Target, lysine decarboxylase from Alphaproteobacteria: MTDRDDRQPDDRTEPTRNSLPKAYRDLDFLNSADARPLRILSEHLGPDARFEDHRINDTIVFFGSARLQPRDVAVKAMEAARGHGGPLEIAKAERDLAMSRYYEQARELAFRLTEWSKGLEGTRRRFVVCTGGGPGVMEAANRGASEARGIYIGLNMSLPLE

Starting binder, an 80-residue minibinder: GYRMFVVPVNVPDDGESRSEKKKELFEEEMKDARKDGDDPILEALALIFAFFLSVPDDDDDDDDFVDIIVVIHTRNKKPS

Here is the predicted structure of the unmutated complex.
Amino acid sequence: MTDRDDRQPDDRTEPTRNSLPKAYRDLDFLNSADARPLRILSEHLGPDARFEDHRINDTIVFFGSARLQPRDVAVKAMEAARGHGGPLEIAKAERDLAMSRYYEQARELAFRLTEWSKGLEGTRRRFVVCTGGGPGVMEAANRGASEARGIYIGLNMSLPLE
Amino acid sequence: GYRMFVVPVNVPDDGESRSEKKKELFEEEMKDARKDGDDPILEALALIFAFFLSVPDDDDDDDDFVDIIVVIHTRNKKPS
């Protein structure tokens, strides 16, 4: 039987008067199993000599759902489902269309960040969009950076040890 | 080394207002970033949060939790 409570009864004698939530919660998330791919990606980026070769100082890493689709794709899928699909295909297309706004949000944010970062002074590249190269949020960010005429870094997110 | 500033763009609904929770996250990240003394990091965070707060979004997390996480990863030679 494992201890599901990682504290001892004696540890409860100290009162916790001031819960400070946000930086603490972010660190707890970052150390959790759900965030392991983010930690691995960040550690890979840190020592990567290829970034020094390309004079890259900072990256902005986008992470998130791989299931999101661009709005134009979702609209076409909805049209096809309405024409030839059954109720399940229609319902999926409706959800995908509703969720496509998050794809477009990531795409536009990456565009705006890239336009801004291209205006920074200096000889080093700062705040370059970086993803694991997969579909969904990561693809959207890469597209936004490309549309702003910036570079982006697509890494292989197929890390073996999740 | 590196520094990492994490902004979860989609905040789960856990009984608090998402707008208020977003503002708290912004203030915490800005406080940590000021310790670095690197103004472009502050500008990047401000852009991310200004965009994040401006999206008129009514969250319906029905399918799978839609997670958009944006991380500023900076390569500097000394920790802050």

The site combined an exposed strand with a neighboring hydrophobic surface. The binder's second strand paired with target Thr59, Val61 and Phe63, while its second helix lay against target Leu109, Leu113, Trp116 and Phe127. All structures and binding effects described here came from computational prediction, not laboratory measurement. Each candidate was made from, and compared with, the best design so far, termed the parent.

In silico, the N10K/P40D/D67P candidate's affinity improved over the parent. In the second helix, Asp40 gave up proline's contact with target Trp116 but kept Phe127, reached Leu120 and formed a salt bridge with Arg126. Pro67, just before the second strand, retained the backbone hydrogen bond to target Ser65 and added packing on Tyr102. Lys10 made no steady contact. The pose shifted, bringing binder Phe52 onto target Leu109 and binder Ile68 onto target Ala106. No edit could be credited alone, and all three were carried forward.

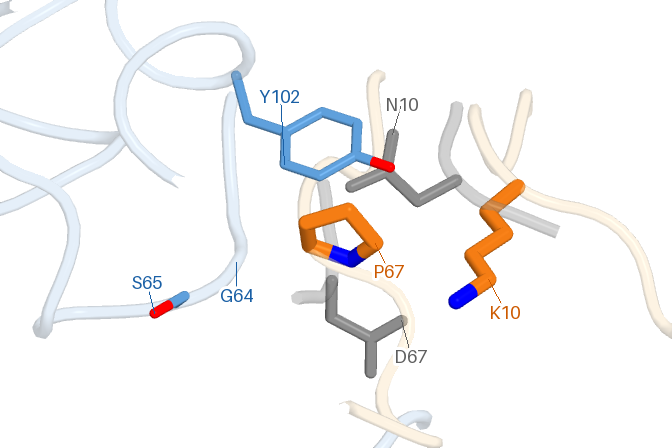
D67P and N10K with target Gly64, Ser65 and Tyr102; old side chains are gray, new ones orange and target residues blue. Throughout, dashed lines are the polar contacts of just the one model drawn; some don't hold up in repeat predictions, and the text doesn't count them.

For L25I/I69L, predicted binding was unaffected. Position 25, in the first helix, stayed off the target. Leu69 reproduced isoleucine's backbone hydrogen bond and packing with target Phe63, suggesting that either aliphatic shape suited this strand position. The parent was kept.

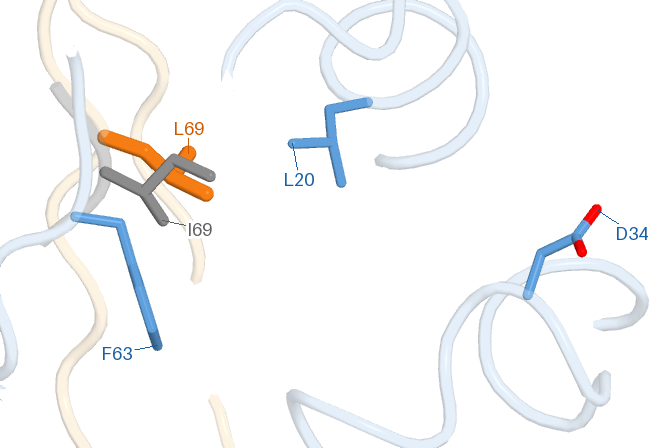
I69L with target Leu20, Asp34 and Phe63.

All told, the F5W/V6N candidate was modelled to bind no differently. Neither first-strand position held a steady contact before or after. The pose shifted and binder Ile68 left target Ala106, apparently at little cost.

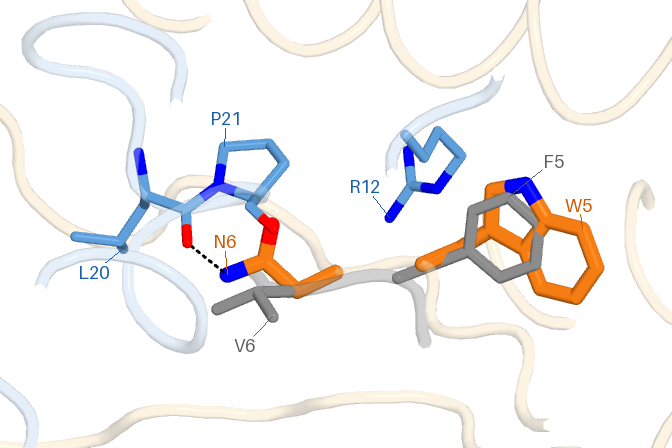
V6N and F5W with target Arg12, Leu20 and Pro21, the old binder laid onto the new pose.

With E24L/F52W/K78Y, the binder was predicted to rank alongside the parent. Positions 24 and 78 remained out of contact. In the second helix, Trp52 lost the packing that phenylalanine had made on target Leu109, which therefore seemed dispensable.

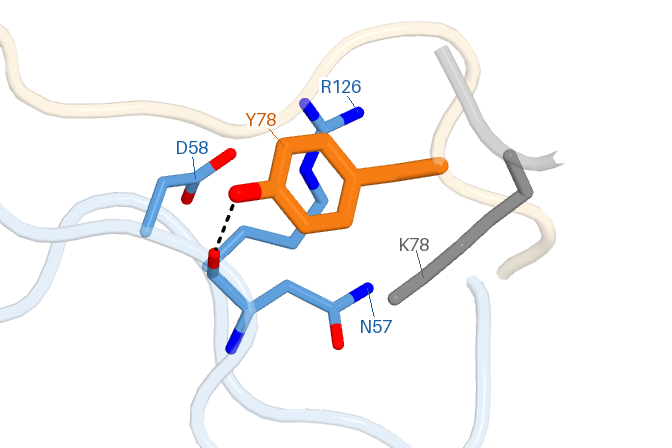
K78Y with target Asn57, Asp58 and Arg126, the old binder laid onto the new pose.

Against the parent, L25R/D40T/V70I tied on predicted binding. Thr40 exchanged the salt bridge for packing on target Arg126 and added Trp116, so a charge at this position did not appear essential. Arg25 reached target Lys22, and Ile70, in the second strand, packed on target Phe62 as valine had. The edits were not retained.

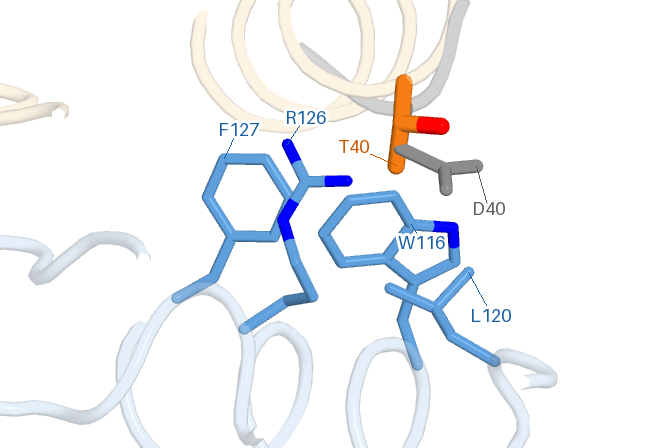
D40T with target Trp116, Leu120, Arg126 and Phe127.

The computed affinity of L25Q/P67E/I69V declined relative to the parent. Gln25 only grazed target Leu20, Glu67 kept the contacts with target Ser65 and Tyr102, and Val69 kept those with target Phe63. The contacts did not explain the decline, although losing proline's rigid ring may have loosened the approach to the strand.

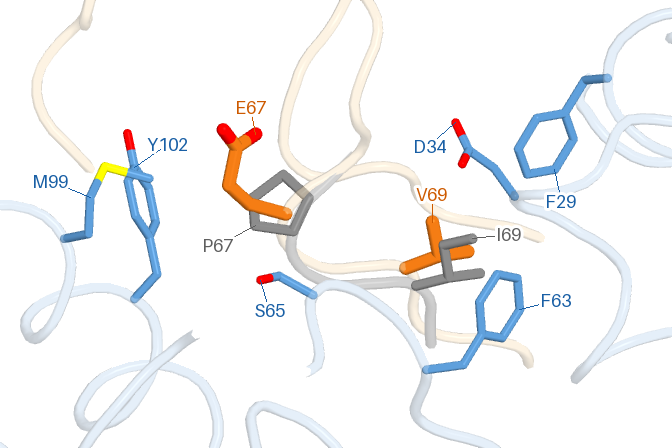
P67E and I69V with target Phe29, Phe63, Ser65 and Tyr102.

As for D14L/F65V, modelled binding was unchanged. Both edits lay in loops. Position 14 had no steady partner, and Val65 lost only phenylalanine's marginal contact with target Asp34 and Arg67. The pose shifted, and the parent stood.

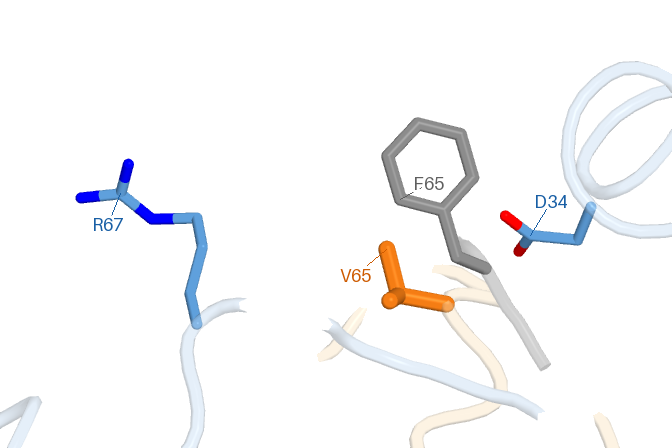
F65V with target Asp34 and Arg67.

Overall, the A33Q/L47Y/I69F candidate was predicted to bind far more weakly. Gln33 stayed off the target. Tyr47, in the second helix, still packed on target Leu113 and Trp116, while Phe69 kept target Phe63 and added Phe29. The pose shifted. A hydroxyl against a hydrophobic patch or a bulky ring on the paired strand could have been responsible, but the two were not separated.

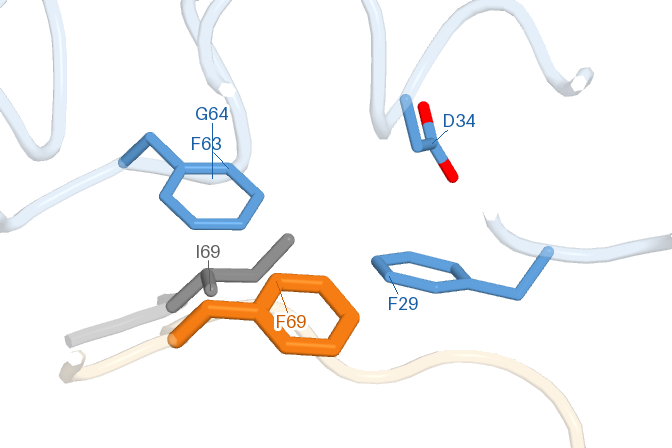
I69F with target Phe29, Asp34, Phe63 and Gly64.

With Y2W/D40E/L47F, the binder was expected to rank level with the parent. Trp2 moved from target Gly46 to Phe51, and Glu40 preserved aspartate's packing and its salt bridge to target Arg126. Phe47 extended leucine's contacts to target Leu109 and Arg112, while binder Phe51 lost Arg112 in a shifted pose. An aromatic ring at position 47 thus appeared tolerable, though the edits were not kept.

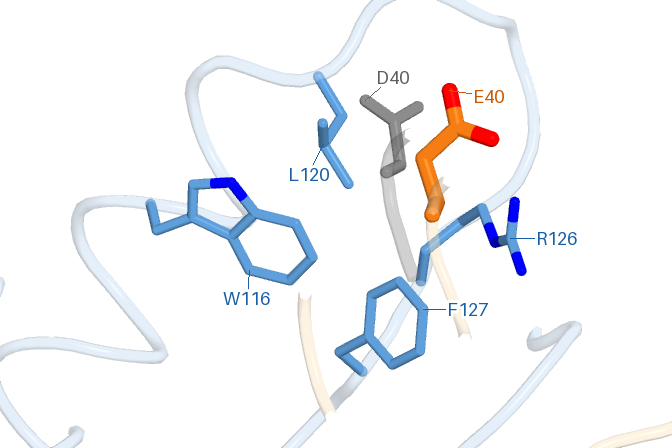
D40E with target Trp116, Leu120, Arg126 and Phe127.

Set against the parent, L47G/P67S/K77Y lost on predicted binding. Gly47 abandoned target Leu113 and Trp116, and glycine also tends to destabilize helices. Ser67 kept proline's contacts without its rigidity. Tyr77 removed a positive charge from near target Arg126, but any relief was evidently outweighed, plausibly by the other two edits.

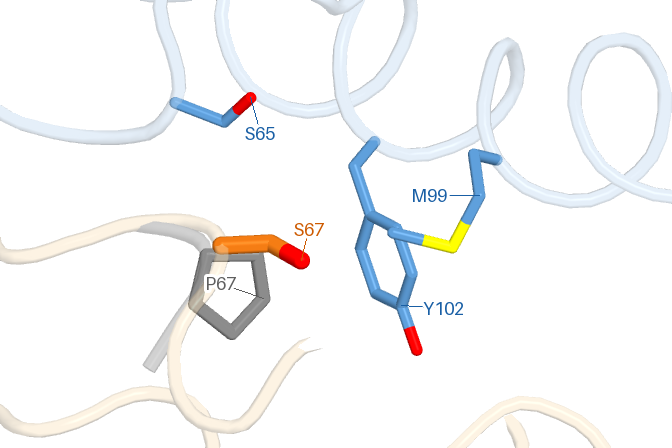
P67S with target Ser65, Met99 and Tyr102.

In silico, the affinity of D60E/N76P rose above the parent's. Neither loop position had a steady target contact before or after, but binder Ile72 gained packing on target Ile60. Proline may have stiffened the chain just beyond the paired strand, although the contacts offered no direct explanation and neither edit was isolated. This candidate became the parent.

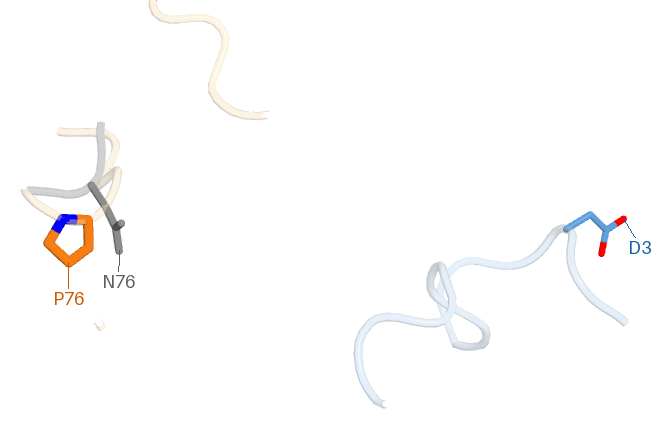
N76P with target Asp3.

In the case of I68V/V70I, predicted binding suffered. Both edits were in the second strand. The shorter Val68 kept target Tyr102 and Val137 but lost Ala106, whereas the longer Ile70 added target Leu109 to Phe62. The pose shifted and binder Glu43 lost its hydrogen bond to target Trp116, suggesting that redistributing bulk along the strand had disturbed the helix.

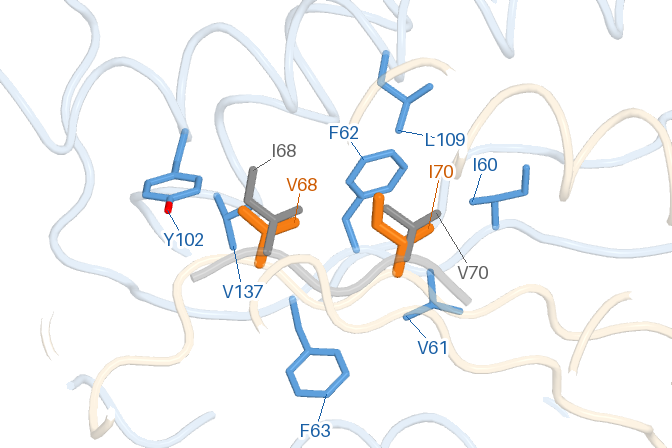
I68V and V70I with target Phe62, Tyr102, Leu109 and Val137.

On balance, the D64E/V70I candidate was modelled to bind more weakly. Loop position 64 remained out of contact, and Ile70 again reached target Leu109. Binder Glu28 gained a salt bridge to target Lys22, but binder Val9 and Ile72 lost target Tyr102 and Ile60, respectively. The new contacts apparently did not compensate.

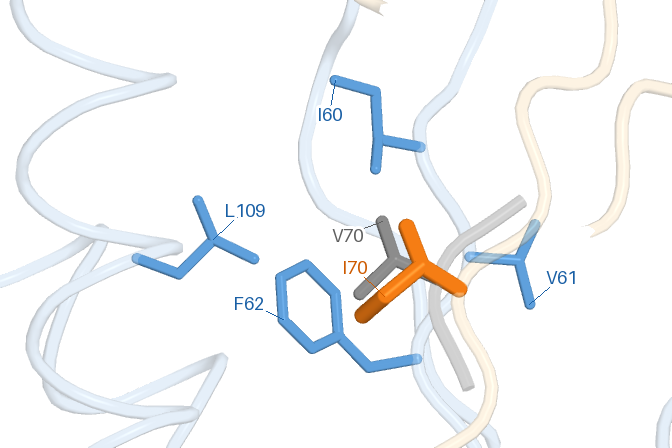
V70I with target Ile60, Val61, Phe62 and Leu109.

With I41A/V70I, the binder was predicted to rank below the parent. Ala41, in the second helix, still touched target Phe127 but offered less hydrophobic surface, and Ile70 packed only on target Phe62. The pose shifted, taking binder Pro8 and Leu25 off target Tyr24. V70I had now accompanied repeated declines, yet it was never isolated and had featured in a tie with the earlier parent.

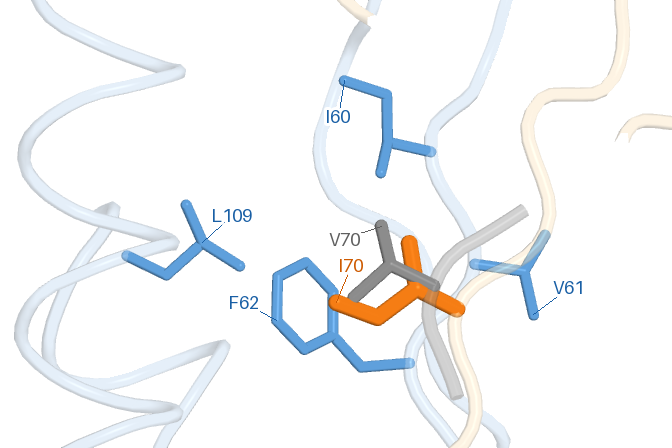
V70I with target Ile60, Val61, Phe62 and Leu109.

Against the parent, I41R/P67E lost heavily on predicted binding. Arg41 still packed on target Phe127 but brought a positive charge to a hydrophobic spot near target Arg126. Glu67 kept target Ser65 and Tyr102 and added Met99. In the shifted pose, binder Pro8 and Leu25 left target Tyr24, and the hydrogen bond from binder Glu43 to target Trp116 disappeared. Together with earlier candidates, this suggested a preference for Ile41 and Pro67, with the share of each unresolved.

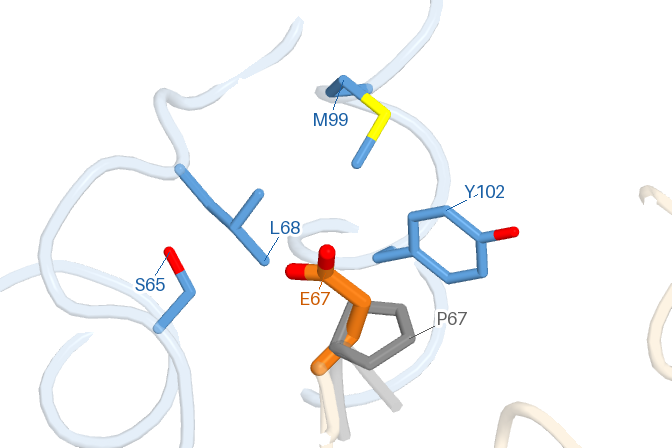
P67E with target Ser65, Leu68, Met99 and Tyr102.

The computed affinity of A46Q/D64E/K77R fell below the parent's. None of these positions, one in the second helix and two in loops, contacted the target steadily before or after. As in the other D64E candidate, binder Val9 and Ile72 lost target Tyr102 and Ile60, hinting at an indirect effect of that loop.

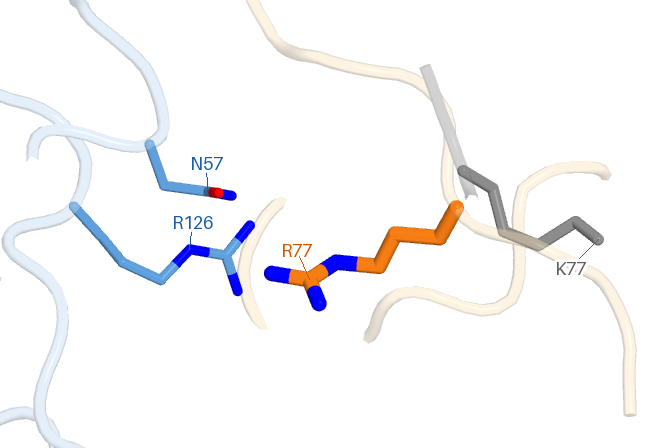
K77R with target Asn57 and Arg126.

For R3Y/I72Q, predicted binding suffered severely. Position 3 stayed off the target. In the second strand, Gln72 lost isoleucine's packing on target Ile60 and Phe127, instead touching Leu45 and making a backbone hydrogen bond to Thr59. The pose shifted, and contacts with target Tyr24 were lost. A polar amide probably suited this hydrophobic position poorly.

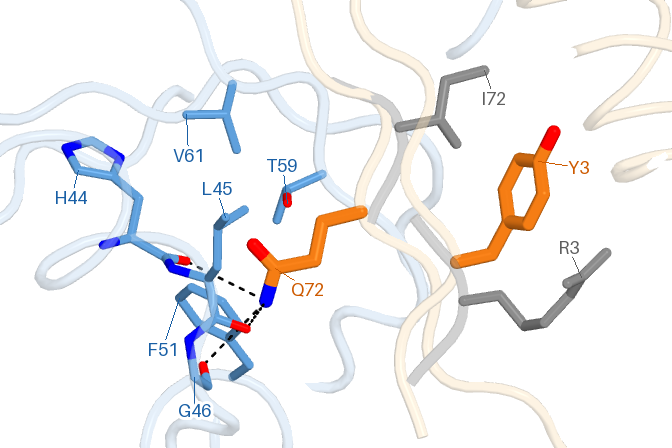
I72Q and R3Y with target Leu45, Phe51, Thr59 and Val61, the old binder laid onto the new pose.

The best design overall carried N10K/P40D/D60E/D67P/N76P. It was predicted to bind far better than the starting binder, with a confidently modelled interface.

Final sequence: GYRMFVVPVKVPDDGESRSEKKKELFEEEMKDARKDGDDDILEALALIFAFFLSVPDDDEDDDDFVPIIVVIHTRPKKPS

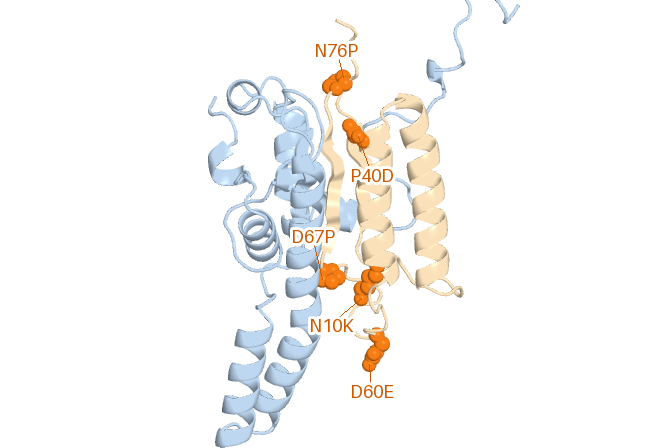
The final complex, with the target pale blue, the binder pale orange and side chains differing from the start as orange spheres.

Taken together, the predictions favored a binder strand paired with target Thr59, Val61 and Phe63 and lined with aliphatic side chains: Ile68 against target Tyr102 and Val137, isoleucine or leucine at 69 against Phe63, Val70 against Phe62, and Ile72 against Ile60 and Phe127. The best design had prolines flanking this strand, at 67 and 76. On the binder's helix, the predictions favored Ile41 against target Phe127 and leucine or phenylalanine at 47 against Leu113 and Trp116. Position 40, beside target Arg126, accepted aspartate, glutamate or threonine. Binder Glu43 and Phe51 also anchored this helix but were never varied.

The predictions argued against glutamine at 72, alanine or arginine at 41, glycine at 47, replacing Pro67, and combining Tyr47 with Phe69, with weaker cautions against Ile70 and Glu64. All of these arose in combined edits, so each attribution remained an inference. Additional contacts alone did not reliably improve predicted binding.